# Nanobody mutations against a Rhodoferax PEP-CTERM protein

The target, a PEP-CTERM protein-sorting domain-containing protein from Rhodoferax, or possibly one domain of it: MRLLTKLLATSAIAFAGMAQATVVTFEDLHGQSALASNYAGLTWGNGWTYYDWAQSSYNASSGNVRIYNYNPAKDFFKFSSDVVFDGAFFAGFDGATFQLYNNGQLVHTSSTLGLSSTPTFLSSGYGGLIDEVRLLANNGQFVMDDVTYHSVAVARDVANAVPEPSSLALMGLGLVGLMAVRRRVKT

The starting binder, a 124-residue nanobody (VHH): QVQLQESGGGLVQAGGSLRLSCTVSGRISSIGTMGWFRQAAGKGREFVAAMSWSGGSTYHTDSVKGRFTISKDSAKNTMYLQMNSLKPEDTAVYYCAHGSEPFYHKGIFDIDNWGQGTQVTVSS

Predicted starting complex, target first:
Amino acid sequence: MRLLTKLLATSAIAFAGMAQATVVTFEDLHGQSALASNYAGLTWGNGWTYYDWAQSSYNASSGNVRIYNYNPAKDFFKFSSDVVFDGAFFAGFDGATFQLYNNGQLVHTSSTLGLSSTPTFLSSGYGGLIDEVRLLANNGQFVMDDVTYHSVAVARDVANAVPEPSSLALMGLGLVGLMAVRRRVKT
Amino acid sequence: QVQLQESGGGLVQAGGSLRLSCTVSGRISSIGTMGWFRQAAGKGREFVAAMSWSGGSTYHTDSVKGRFTISKDSAKNTMYLQMNSLKPEDTAVYYCAHGSEPFYHKGIFDIDNWGQGTQVTVSS
């Protein structure tokens, strides 16, 4: 398979030629303070707070900076336009679940991730367009990091999508389905 | 504003003891939690211990549990860190810090202000 495998990367190849994933790492922030409501071009609920000092139950998935929120009514962030939301890493206690909205309507609820001190990615599990993420978690006892999404690529619509011969041959098998776990091993 | 001043650092041999002090002044009524942090050379700052200022609850990170004890003397507005059985890996600048929210032993702290730090050096 996969065979497409060239895939090698495959997963990676598809992304390299099209819409770019955006990863909000928070790593340009230092110290501990309220997250700006417009940070990284998103709209964040009040109460999101970043910090960069080490605390063993709440490790960052990238660098040192991650965010938390003590206010469950404000556990949301919104995008300025519709996106495909991929997920984020979490550490802490209890569980985390995404609720995904488009134009005020709930369109998907993710699985629930059980949290630990090891940052672990929670996938949204949804490939459709959304404009708002609401988080269900134990406030004050979780951190979130590496928030990942990608925009609908308008340039992809105007750029002729030129399949790469070998990569397409390797990806033609549907295993895809999934992005073969064995090759996503690399960043 | 709350002001914090650490003291009591110094050089000590492995297996020895030190007691750090953090004197607190200013708007003390705004303090919910006090804590100790440390920063070894070339590393980021890390949490060591915390206590609620009024309730007496305490928490120590695993690497110091059983060796370090956080306490206070309310009459002197002073927090302490008693450090016993010191190891070379305890060498760091130690900071006190405060936050306005009460301490909940599993929760994250909102820190409002830091002290200036005191050096602890543990020789082998």

The site is rich in aromatic side chains. Target Q32, T49, Y51 and Y68 lie in strands, while W53, A54, Q55, S56, Y58, Y70, F93, G140 and Q141 lie in loops. Binding has not been measured; every structure and outcome here is a computed prediction. Numbering is sequential along each chain and follows no antibody scheme.

The binder's framework residues F37, F47 and W114 gather around target W53, joined by I111 of CDR3, and binder R45 and F47 form backbone hydrogen bonds with target A54. CDR3 residues 106 to 111 run across the target's tyrosines, touching F93 and Q32 as well. Each design is compared with the reference, meaning the best design so far, initially the starting binder.

## D110->L

The binder is altered by D110->L in CDR3, and its predicted grip on the target is thereby greatly loosened. The aspartate rests against target Y68 and hydrogen-bonds to it. Leucine is similarly branched but has no polar side-chain atoms, so the missing bond is a plausible cause. The variant cannot be placed reliably, and the reference stands.

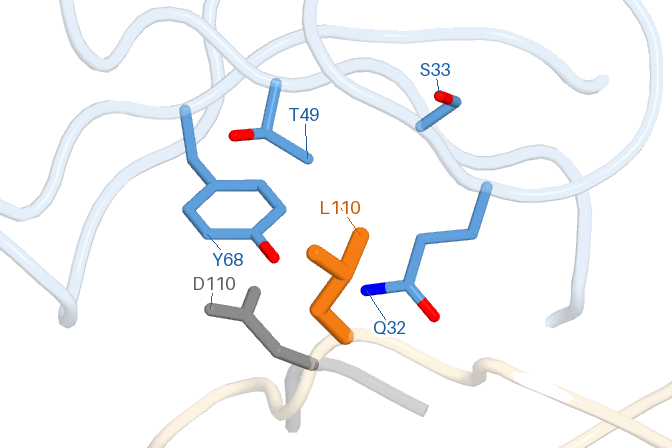
D110->L near target Q32, T49 and Y68, with the old side chain gray, the new one orange and target residues blue. The close-ups each come from a single predicted structure, whose polar contacts are dashed; a bond that most other predictions lack is treated as absent in the text.

## D110->G

The modelled grip of the D110->G variant loosens, though the setback is milder than with leucine. Its position on the target is uncertain. Both replacements remove the carboxylate that bonds to target Y68; glycine may cost less because it puts no hydrophobic bulk in its place.

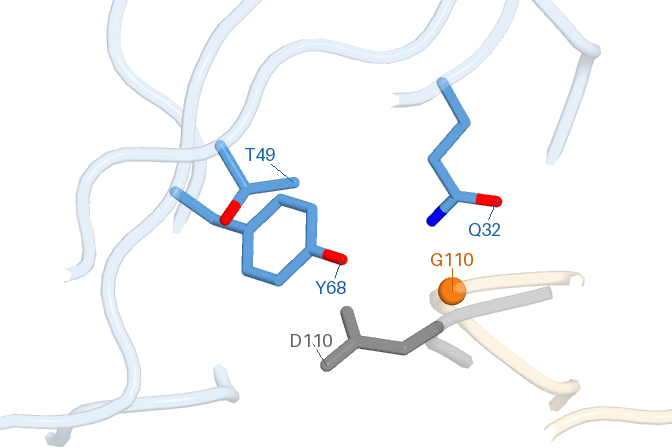
D110->G laid onto the reference pose, with target Q32, T49 and Y68.

## K106->A

The predicted affinity conferred by K106->A trails that of the reference by a wide margin. This CDR3 lysine lies against target F93 and hydrogen-bonds through its backbone to target Y58. No dependable pose emerges for the variant, but alanine is probably too short to cover the aromatic ring as lysine's long hydrocarbon stem can.

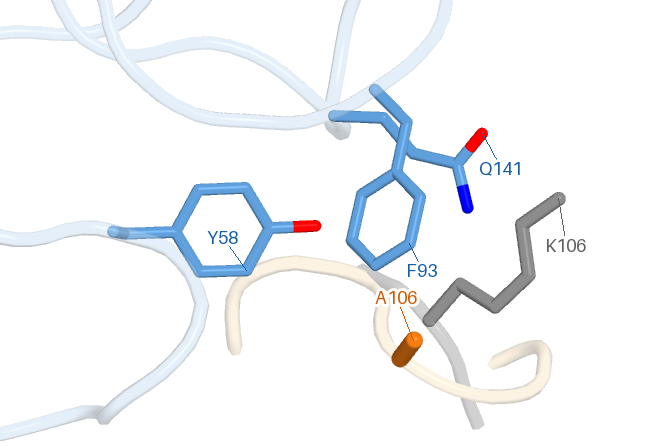
K106->A beside target Y58, F93 and Q141.

## G107->N

Carrying G107->N, the binder is predicted to be severely impaired in binding relative to the reference. The backbone of this CDR3 glycine hydrogen-bonds to target Q55. Glycine fits tight spaces and allows unusual backbone angles, so asparagine may crowd the site or strain the loop. Without a trustworthy pose, these explanations cannot be separated.

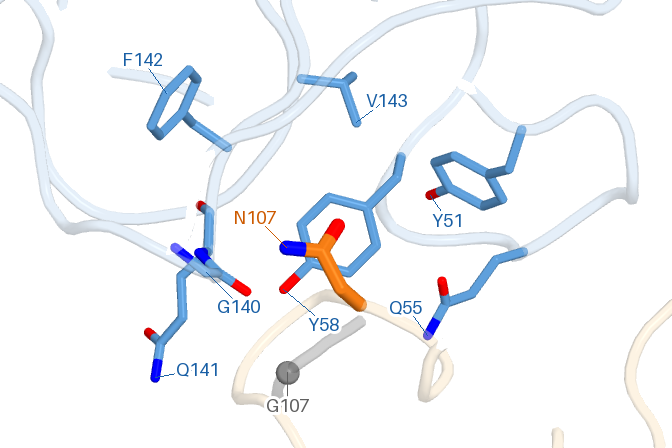
G107->N overlaid on the reference pose, among target Y51, Q55, Y58 and G140.

## I108->T

Per the model, I108->T lowers affinity for the target sharply. In the reference, this CDR3 isoleucine nestles among target Y51, Y58 and Y68, while its backbone bonds to target Y70 and G140. Threonine keeps the branch but is smaller and carries a hydroxyl, which likely suits those ring faces poorly. The variant finds no clear seat.

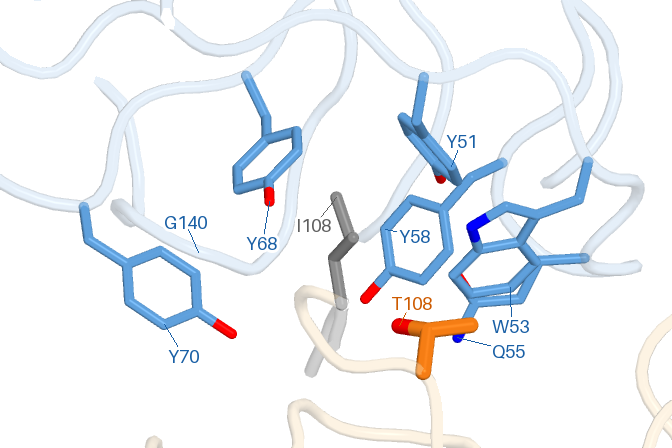
I108->T placed on the reference pose, with target Y51, Y58, Y68 and Y70.

## K106->V

On the prediction, I'd call K106->V a heavy loser for binding the target. Valine offers a hydrophobic group where lysine meets target F93, yet the binder's placement becomes unreliable. Taken with alanine, this suggests that the position needs length, although both mutations also remove a positive charge that may matter.

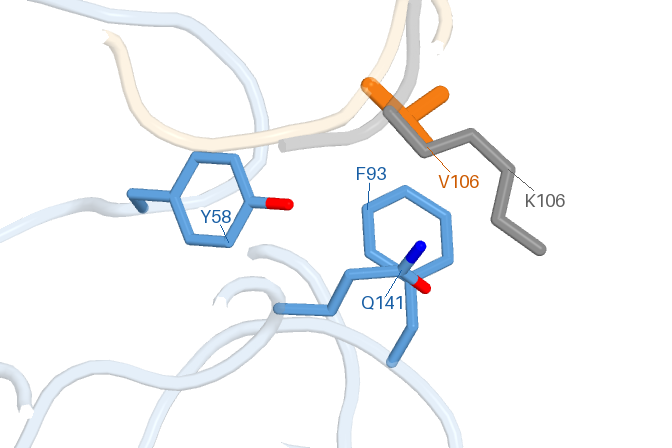
K106->V with target Y58, F93 and Q141.

## F109->Y

The binder is altered by F109->Y in CDR3, and its computed grip becomes much looser. In the reference, F109 engages the target through a backbone hydrogen bond to Q32, which tyrosine could also make. The contacts do not explain why an added hydroxyl costs so much, and the variant has no settled pose to inspect.

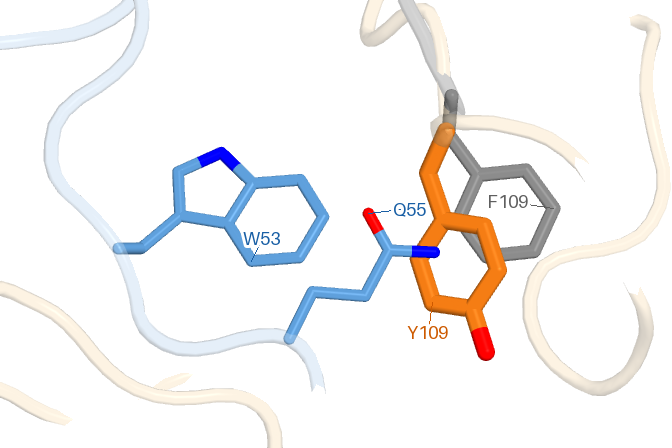
F109->Y with target W53 and Q55.

## I108->N

The predicted grip of the I108->N variant loosens drastically. A polar amide replaces the hydrocarbon held among target Y51, Y58 and Y68, and no convincing arrangement of the complex results. As with threonine, the likely problem is the cost of drawing a polar group out of water into an aromatic pocket.

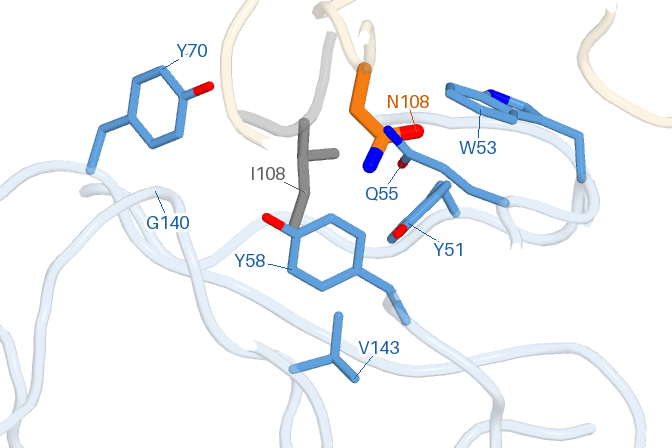
I108->N superimposed on the reference pose, near target Y51, Y58, Y70 and G140.

## I108->L

The predicted affinity conferred by I108->L exceeds that of the reference. Leucine keeps the packing against target Y51, Y58 and Y68 but gives up the backbone bonds to target Y70 and G140. Nearby, binder Y104 now leans on target Y70, and binder H105 gains a backbone bond to target Y58 and contact with Q141. Binder F47 loses its contact with target W53.

Moving the branch one carbon outward may let CDR3 settle differently while keeping the pocket filled. I108->L is carried forward in the new reference.

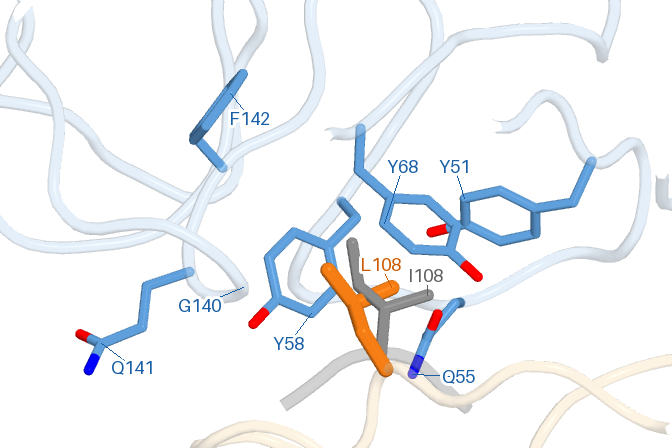
I108->L among target Y51, Y58, Y68, G140 and Q141.

## F109->Y on the L108 background

Carrying F109->Y, the binder is expected to bind far less well than the new reference. F109 still makes its backbone bond to target Q32 in that reference, and the tyrosine variant again cannot be positioned with confidence. The penalty thus holds with either isoleucine or leucine next door, and it remains unexplained.

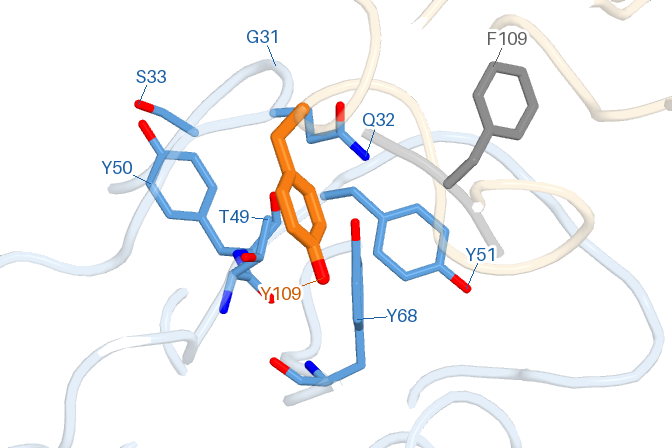
F109->Y laid onto the reference pose, near target Q32, T49, Y51 and Y68.

## D110->L on the L108 background

Per the model, D110->L greatly lowers affinity here too. Leucine touches target Q32 and S33, and a hydrogen bond to target Y68 now comes from its backbone. Meanwhile, binder H105 loses its hold on target Y58 and Q141. The new packing apparently cannot make up for losing the aspartate side chain and disturbing the loop.

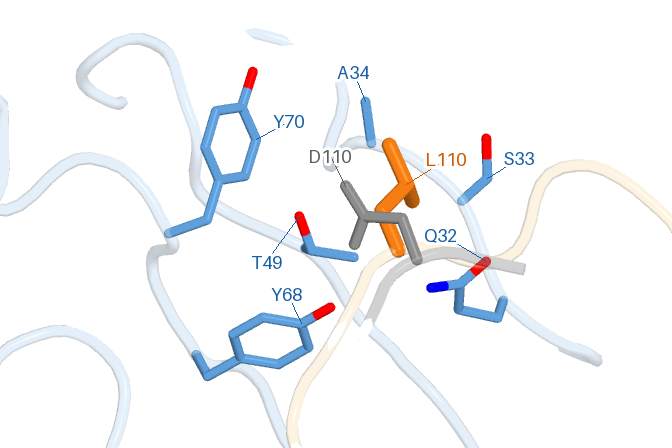
D110->L beside target Q32, S33, Y68 and Y70.

## Y59->L

Going by the computation, I'd call Y59->L a loser for binding, and by a long way. In the reference, this CDR2 tyrosine hydrogen-bonds to target S57. Leucine has neither the hydroxyl nor the ring that positions it, and either loss could matter. The variant's binding mode is unresolved, and Y59 stays.

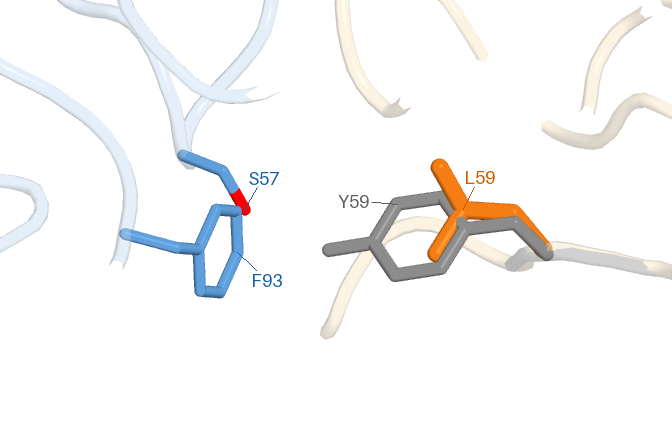
Y59->L overlaid on the reference pose, with target S57 and F93.

## L108->V

The binder is altered by L108->V, and its modelled grip is thereby much weakened. Valine still meets target Y51, Y58 and Y68, and it restores the backbone bonds to target Y70 and G140 seen with isoleucine. However, binder H105 lets go of target Y58 and Q141, and binder E46 no longer rests on target A54.

Valine, like isoleucine, branches next to the backbone and seems to favor the earlier loop arrangement, with less bulk for the pocket. Regaining hydrogen bonds at one residue need not improve the whole interface.

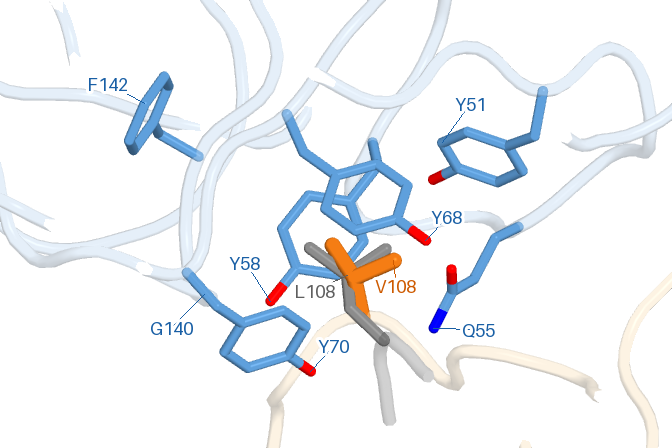
L108->V among target Y51, Y58, Y68, Y70 and G140.

## P102->S

The computed grip of the P102->S variant tightens. Neither proline nor serine at this CDR3 position makes lasting contact with the target, so the contacts offer no explanation. Releasing proline's backbone constraint may help the following residues lie against the site. The mutation joins I108->L in the reference.

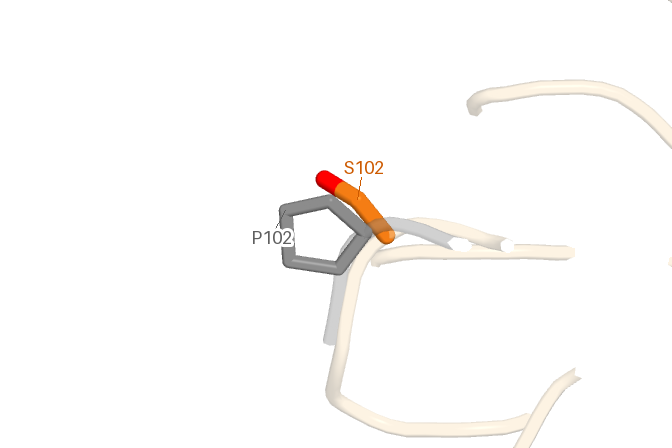
P102->S, with no target residue close enough to be drawn.

## F109->R

The expected affinity conferred by F109->R falls far short of that of the reference. Arginine could in principle keep the backbone bond to target Q32, but the model cannot seat this variant with any certainty. Both tyrosine and arginine add polarity and length, so phenylalanine may be needed to support the loop's own shape.

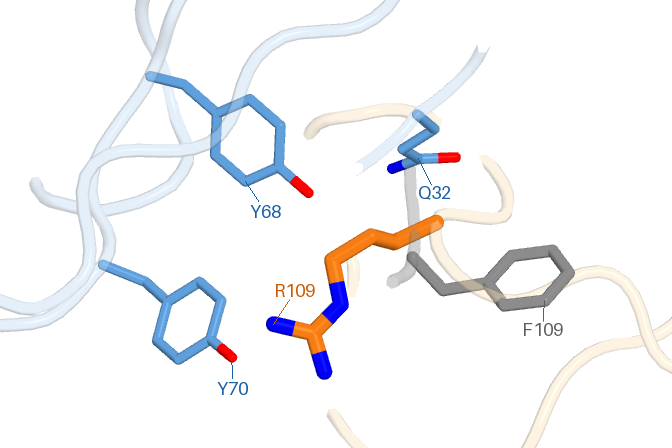
F109->R near target Q32, Y68 and Y70.

## The final design: P102->S with I108->L

The best design overall: QVQLQESGGGLVQAGGSLRLSCTVSGRISSIGTMGWFRQAAGKGREFVAAMSWSGGSTYHTDSVKGRFTISKDSAKNTMYLQMNSLKPEDTAVYYCAHGSESFYHKGLFDIDNWGQGTQVTVSS

It is predicted to bind far better than the starting nanobody, and its interface is modelled with moderate confidence.

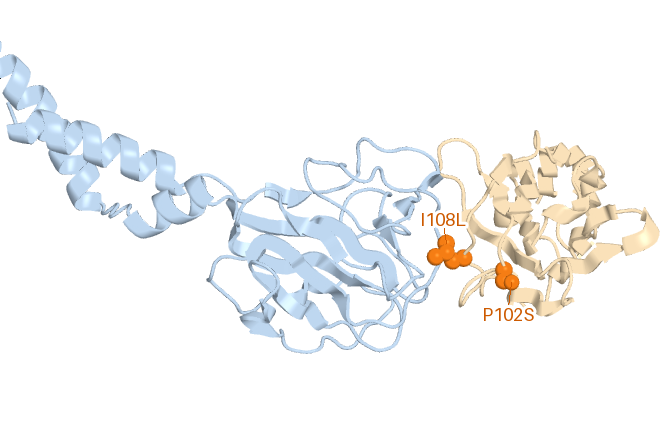
The whole final complex, with the target pale blue, the binder pale orange and the changed side chains, S102 and L108, as orange spheres.

## What this target wants from a binder

The predictions favor hydrophobic side chains against the target's aromatic rings, supported by backbone hydrogen bonds. In the final design, binder F37, I111 and W114 surround target W53. Binder R45, E46 and F47 hold target A54, with F47 also touching Q55. The backbone of binder H105 bonds to target Y58, and those of F109 and I111 bond to target Q32. Of these binder positions, only 109 has been varied.

Within CDR3, the predictions favor leucine at 108 against target Y51 and Y68, the long lysine at 106 against target F93, and aspartate at 110 as a hydrogen-bond partner for target Y68. They also favor keeping G107, F109 and, in CDR2, Y59. Serine is preferred to proline at 102, so positions outside the contact surface deserve attention too.

The changes to avoid, on these predictions, are shortening binder residue 106, putting asparagine at 107, making 108 smaller or polar, adding polarity at 109, and removing the hydrogen-bonding side chains at 59 and 110.